# Nanobody variants against an IrrE N-terminal-like domain-containing protein

The target is an IrrE N-terminal-like domain-containing protein from Microbacteriaceae.

Target sequence: MTKPGGYNPFEHAERLGIQIVYRRLTTSNGLWVPDLHAIFLQPRMRAVHERSVLAHELGHACLGHRHSTPKLERQADHFAARHLIDPQHLDYVRRTSSDPNVWANEVGVTLNLLEVFLKSA

Starting nanobody, numbered sequentially: EVQLVESGGGLVQPGGSLTLSCAASGFTFIDGDMAWYRQAPGKKRELVAGVIGNGKPYYMDSVKGRFTISRDNAKNSVYLQMNSLRAEDTAVYYCAAINLEGPPSVYWGQGTLVTVSS

Predicted starting complex, target first:
Amino acid sequence: MTKPGGYNPFEHAERLGIQIVYRRLTTSNGLWVPDLHAIFLQPRMRAVHERSVLAHELGHACLGHRHSTPKLERQADHFAARHLIDPQHLDYVRRTSSDPNVWANEVGVTLNLLEVFLKSA
Amino acid sequence: EVQLVESGGGLVQPGGSLTLSCAASGFTFIDGDMAWYRQAPGKKRELVAGVIGNGKPYYMDSVKGRFTISRDNAKNSVYLQMNSLRAEDTAVYYCAAINLEGPPSVYWGQGTLVTVSS
Repeated sequence: MTKPGGYNPFEHAERLGIQIVYRRLTTSNGLWVPDLHAIFLQPRMRAVHERSVLAHELGHACLGHRHSTPKLERQADHFAARHLIDPQHLDYVRRTSSDPNVWANEVGVTLNLLEVFLKSA
Repeated sequence: EVQLVESGGGLVQPGGSLTLSCAASGFTFIDGDMAWYRQAPGKKRELVAGVIGNGKPYYMDSVKGRFTISRDNAKNSVYLQMNSLRAEDTAVYYCAAINLEGPPSVYWGQGTLVTVSS
């Protein structure tokens, strides 16, 4: 659920005055819309996926992104991974399991963000 | 030129009802959202309700069950039925046309005042 370190992307959005709007999206699970100061999220995602998507969109917001490129998407992923993943917690979980899906679940992120974190070490 | 014209605002007692209307011109709405935002004095403008092109609505939590948004694509119009109004609903209500395809774009109306007061 929530990782050690206490990062909560919903609280972060509130501190930034960003409204979260649940609305079906056609091409993504989240979208930062600077002109509305809002993040749109796909409804009914699993909690781990929702946290990861929201943290990614907050990356776009905090880094001042107004469009999407592969570079900007990587920057948003790095932002999300850095904020959501506690390295000490991950090290502990890796000593108790060899399955990356277990690691991702235990630290509370998607497998994609875990991979981003591990590659950027 | 995109034009959004709101109507239906006014003074109403707590517990009362109002219907807001917004007529849009100069904009193609097939895949876009129509929405209502509001701004109370001293507060940020916030989403109240929206509706996608096929009629599927979405709402902020505080208005669910009290407000109903609908659209008529043949008339390029969107409506907000507001029931069980409370003092905290007092605000200027803005119609918005939102395109989420490609780079997002937003067009705003001029606003209509809703006052909920005894």

Every structure and outcome here is a model's prediction, and none comes from an experiment.

## The CDR loops around target R23 and V33

Q: What does D33->L/L100->H do to the starting nanobody?

A: The mutant ranks far worse. In the parent, binder D33 in CDR1 forms a salt bridge with target R23, while L100 in CDR3 rests against target R23, L31 and F40. The mutant cannot be placed reliably, perhaps because it gives up both a complementary charge and a nonpolar contact.

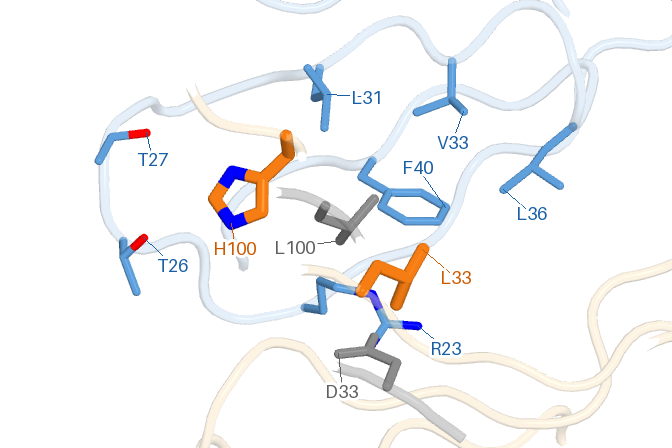
D33->L/L100->H near target R23, L31 and F40, with old side chains gray, new ones orange and target residues blue. These views use one predicted model apiece and draw its polar contacts as dashes; some don't hold up in repeat predictions, and the text doesn't count them.

Q: How does K56->T/P104->V fare?

A: It ranks better and becomes the parent. Binder position 56 in CDR2 has no lasting target contact before or after. In CDR3, P104 lies against target V33, whereas valine only grazes target L31 and V33. These contacts do not explain the gain.

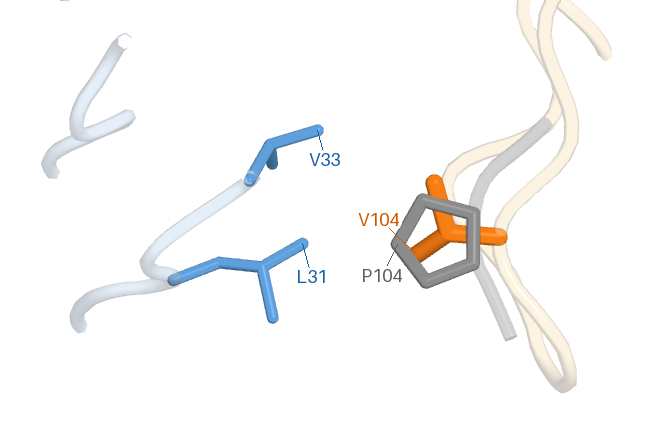
P104->V beside target L31 and V33.

## CDR2 and the target strand from V21 to R24

Q: What follows from I52->L/Y58->R?

A: The pair is predicted to be very harmful. The parent's I52 touches target R23, and its Y58 lies across target V21 and R23. No dependable binding arrangement emerges for the mutant. An arginine beside target R23 may be repelled, though the reshaped side chain at 52 could also matter.

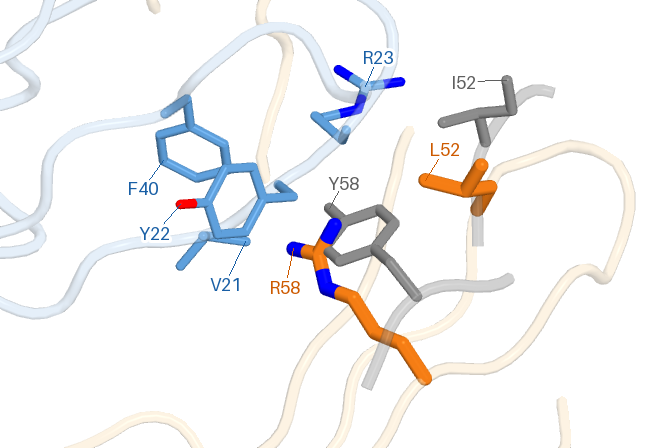
I52->L/Y58->R near target V21, Y22 and R23.

Q: And Y58->F/I98->L?

A: This mutant ranks far worse. Binder Y58 loses its hydroxyl beside target V21 and R23, and I98, which meets target L36 from CDR3, changes its branching. The mutant's placement is uncertain, suggesting that fine detail matters at one or both sites.

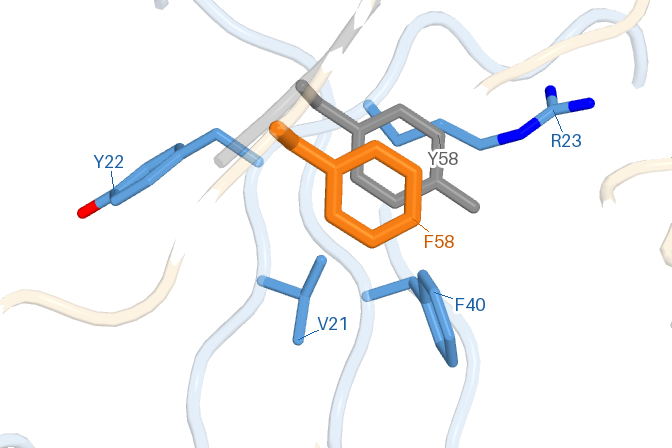
Y58->F beside target V21 and R23.

Q: What is the effect of I52->M/N54->D?

A: It is predicted to be helpful, and both changes carry forward. Binder M52 keeps isoleucine's contact with target R23 and also reaches target R24. Binder N54 has no steady partner, but D54 forms a salt bridge with that same R24. A flexible nonpolar chain and an acid plausibly suit arginine's long stem and charged tip, although their contributions cannot be separated.

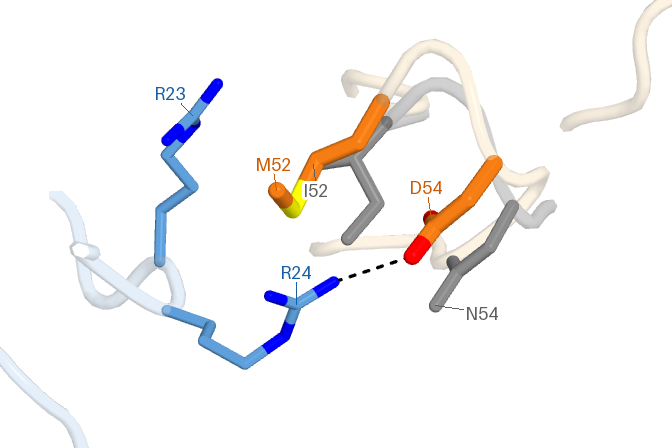
I52->M/N54->D with target R23 and R24.

Q: How does M52->E/S105->K compare with this parent?

A: It ranks worse. Binder E52 still leans on target R23 but loses methionine's contact with R24, and it forms no salt bridge. Position 105 in CDR3 has no stable contact either way. Binder framework residue Y37 gains contact with target L36, apparently too little to compensate.

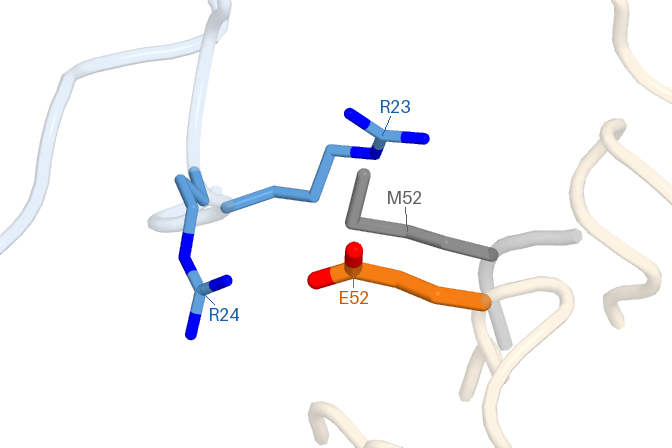
M52->E beside target R23 and R24.

## The patch around target R23 and F40

Q: Where does I98->M/L100->Y rank?

A: Far worse than the parent. Binder Y100 retains leucine's contacts with target R23 and F40 and adds L31. However, M98 only brushes target L36, against which I98 packs, while binder Y37 picks up contact there. Looser packing at 98 or an awkwardly large ring at 100 may outweigh the additions.

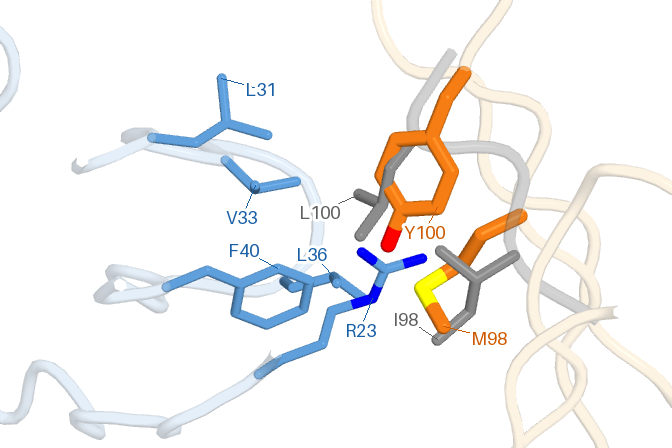
I98->M/L100->Y among target R23, L31, L36 and F40.

Q: What happens with Y58->H/L100->G?

A: The changes are predicted to be very harmful, leaving no trustworthy model of the complex. Glycine removes the binder side chain that covers target R23 and F40, and histidine offers target V21 and R23 a smaller, more polar ring. Lost packing is a likely cause.

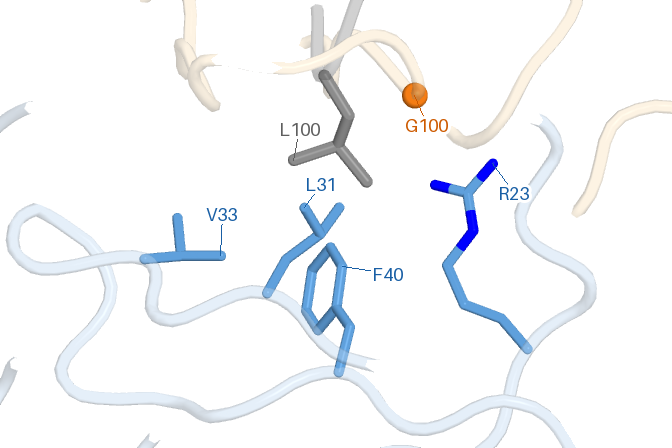
L100->G near target R23, L31 and F40.

Q: What about Y58->E/L100->W?

A: It ranks far worse, and its position on the target is unresolved. The binder trades its ring over target V21 and R23 for an acid, and its leucine against target R23 and F40 for a bulky tryptophan. Either could spoil the fit.

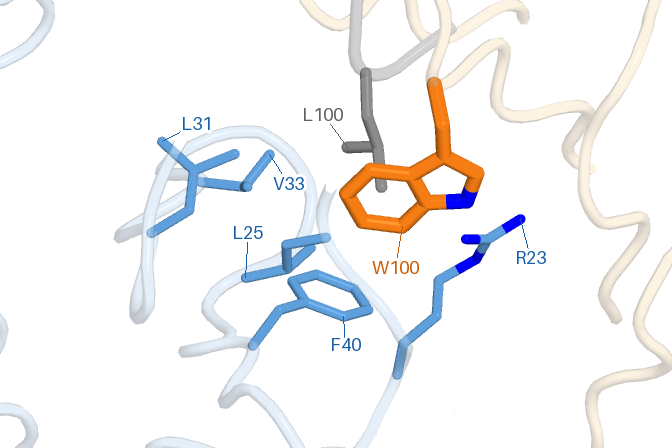
L100->W near target R23, L31 and F40.

Q: How does the parent respond to D33->E/M52->E?

A: This pair is predicted to be strongly harmful. Binder D33 pairs with target R23 and M52 lies along target R23 and R24, but the mutant's contacts cannot be assigned. E33 keeps the charge, so its extra length, the loss of methionine's packing, or both may be responsible.

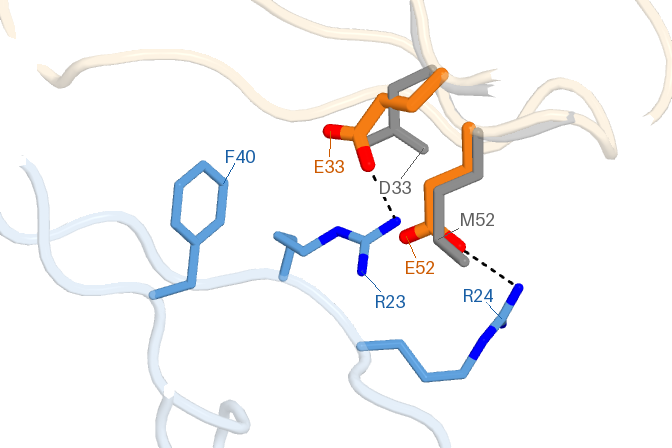
D33->E/M52->E with target R23, R24 and F40.

## Target V21, R23 and their surroundings

Q: What comes of D54->E/Y58->H?

A: The mutant ranks worse. Binder E54 preserves the salt bridge to target R24, and H58 still sits on target V21 and R23. With the same partners before and after, the contacts leave the decline unexplained.

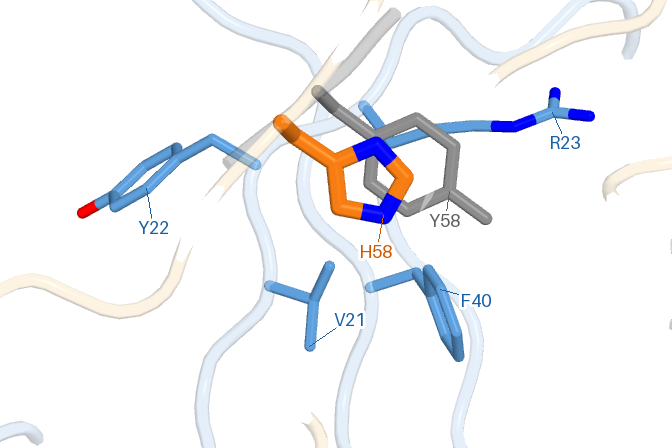
Y58->H beside target V21 and R23.

Q: How does Y58->F/E101->R do?

A: It is predicted to be harmful. Binder F58 keeps tyrosine's contacts with target V21 and R23, while R101 in CDR3 loses glutamate's light touch on target loop residue T26. The missing hydroxyl could matter, as could added positive charge near an arginine-bearing surface.

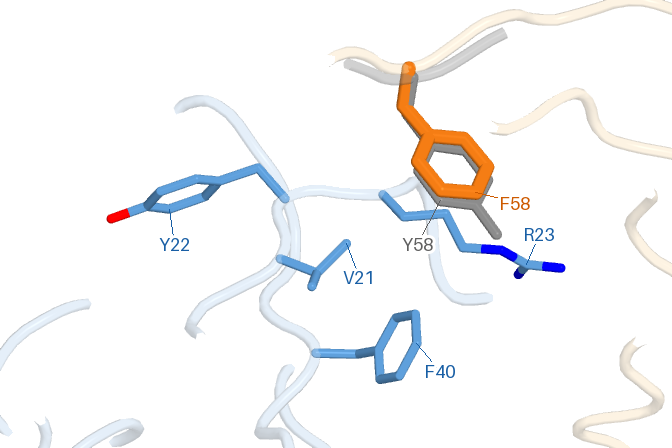
Y58->F with target V21, Y22 and R23.

Q: What is the outcome of Y58->N/L100->E?

A: It ranks far worse and has no reliable docked position. The parent's Y58 and L100 together cover target V21, R23 and F40. Polar replacements probably serve this surface poorly, even though one is an acid near an arginine.

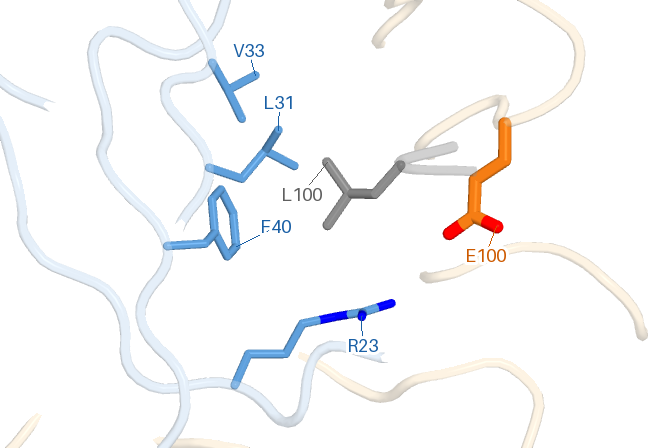
L100->E, laid onto the parent's pose, near target R23, L31 and F40.

Q: And Y58->D/V106->I?

A: This combination is predicted to be very harmful. In the parent, Y58 spans target V21 and R23, and V106 in CDR3 meets target L36. Where the mutant sits is unclear. Aspartate presumably cannot replace a broad ring, but the larger side chain at 106 may contribute.

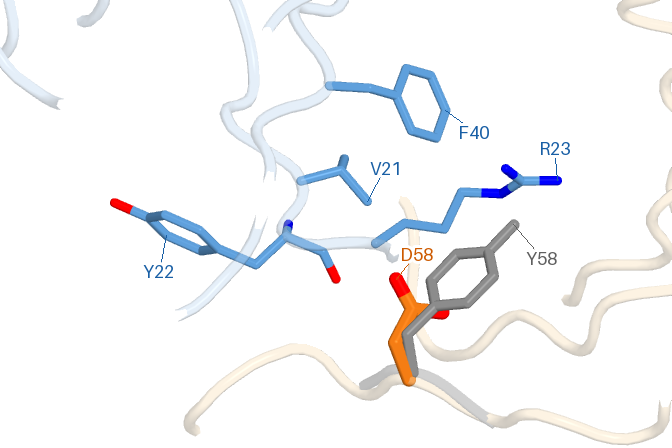
Y58->D, laid onto the parent's pose, near target V21 and R23.

Q: Where does M52->L/L100->G stand?

A: It ranks far worse, with no convincing placement. Glycine cannot supply binder L100's packing against target R23 and F40, and a branched leucine at 52 may lack methionine's reach to target R24.

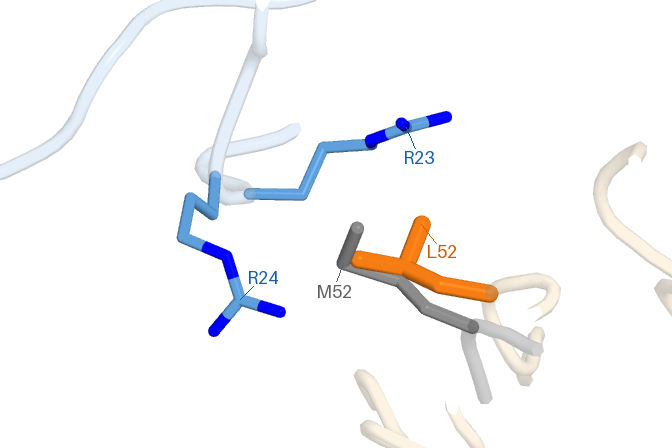
M52->L beside target R23 and R24.

## The target helix at D35 and L36

Q: What does G32->F/V106->H bring?

A: It is predicted to be helpful, and both changes are kept. Binder H106 maintains valine's contact with target L36, and also packs against and hydrogen-bonds to target D35. Position 32 in CDR1 makes no steady contact as either residue. A polar ring suited to both helix residues is the visible explanation, though an indirect effect of F32 remains possible.

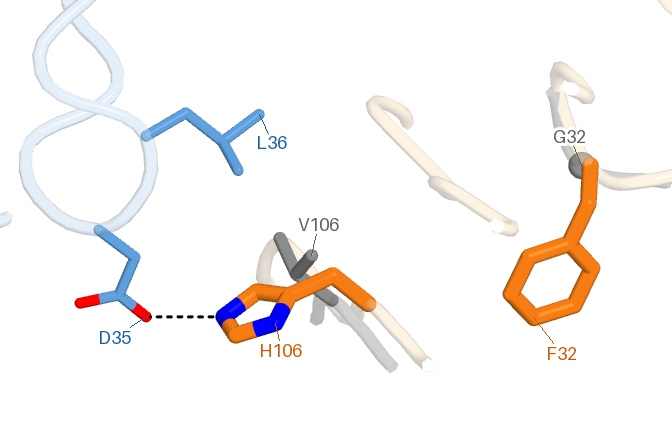
G32->F/V106->H, shown with target D35 and L36.

## The whole interface

The best design carries G32->F/I52->M/N54->D/K56->T/P104->V/V106->H. It ranks far better than the start, and its interface is confidently predicted.

Its sequence: EVQLVESGGGLVQPGGSLTLSCAASGFTFIDFDMAWYRQAPGKKRELVAGVMGDGTPYYMDSVKGRFTISRDNAKNSVYLQMNSLRAEDTAVYYCAAINLEGPVSHYWGQGTLVTVSS

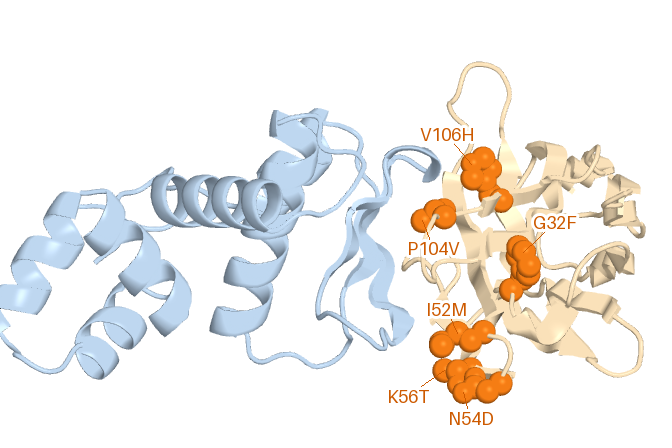
The final complex, with the target pale blue, the binder pale orange and side chains that differ from the start as orange spheres.

The predictions favor short acids facing the target's arginines: binder D33 for target R23, and binder D54 for target R24. Around those salt bridges they favor packing, with flexible M52 along both arginines, aromatic Y58 over target V21 and R23, and medium-sized, nonpolar L100 against target R23, L31 and F40.

At the helix, the favored binder surrounds target L36 with nonpolar I98 and framework W108, while H106 offers a ring that can also hydrogen-bond to target D35. Elsewhere in the final model, binder E101 hydrogen-bonds to target T26 and binder V104 rests on target V33. Binder framework L47 touches target V21 and makes a backbone hydrogen bond with target Q19.

The predictions disfavor trading packing side chains for acids merely because an arginine is nearby. Every mutant that alters binder D33, Y58, I98 or L100 ranks worse, even with conservative replacements, as does every mutant that replaces M52 or D54. Because the changes come in pairs, these patterns argue for preserving those residues without establishing what each contributes alone.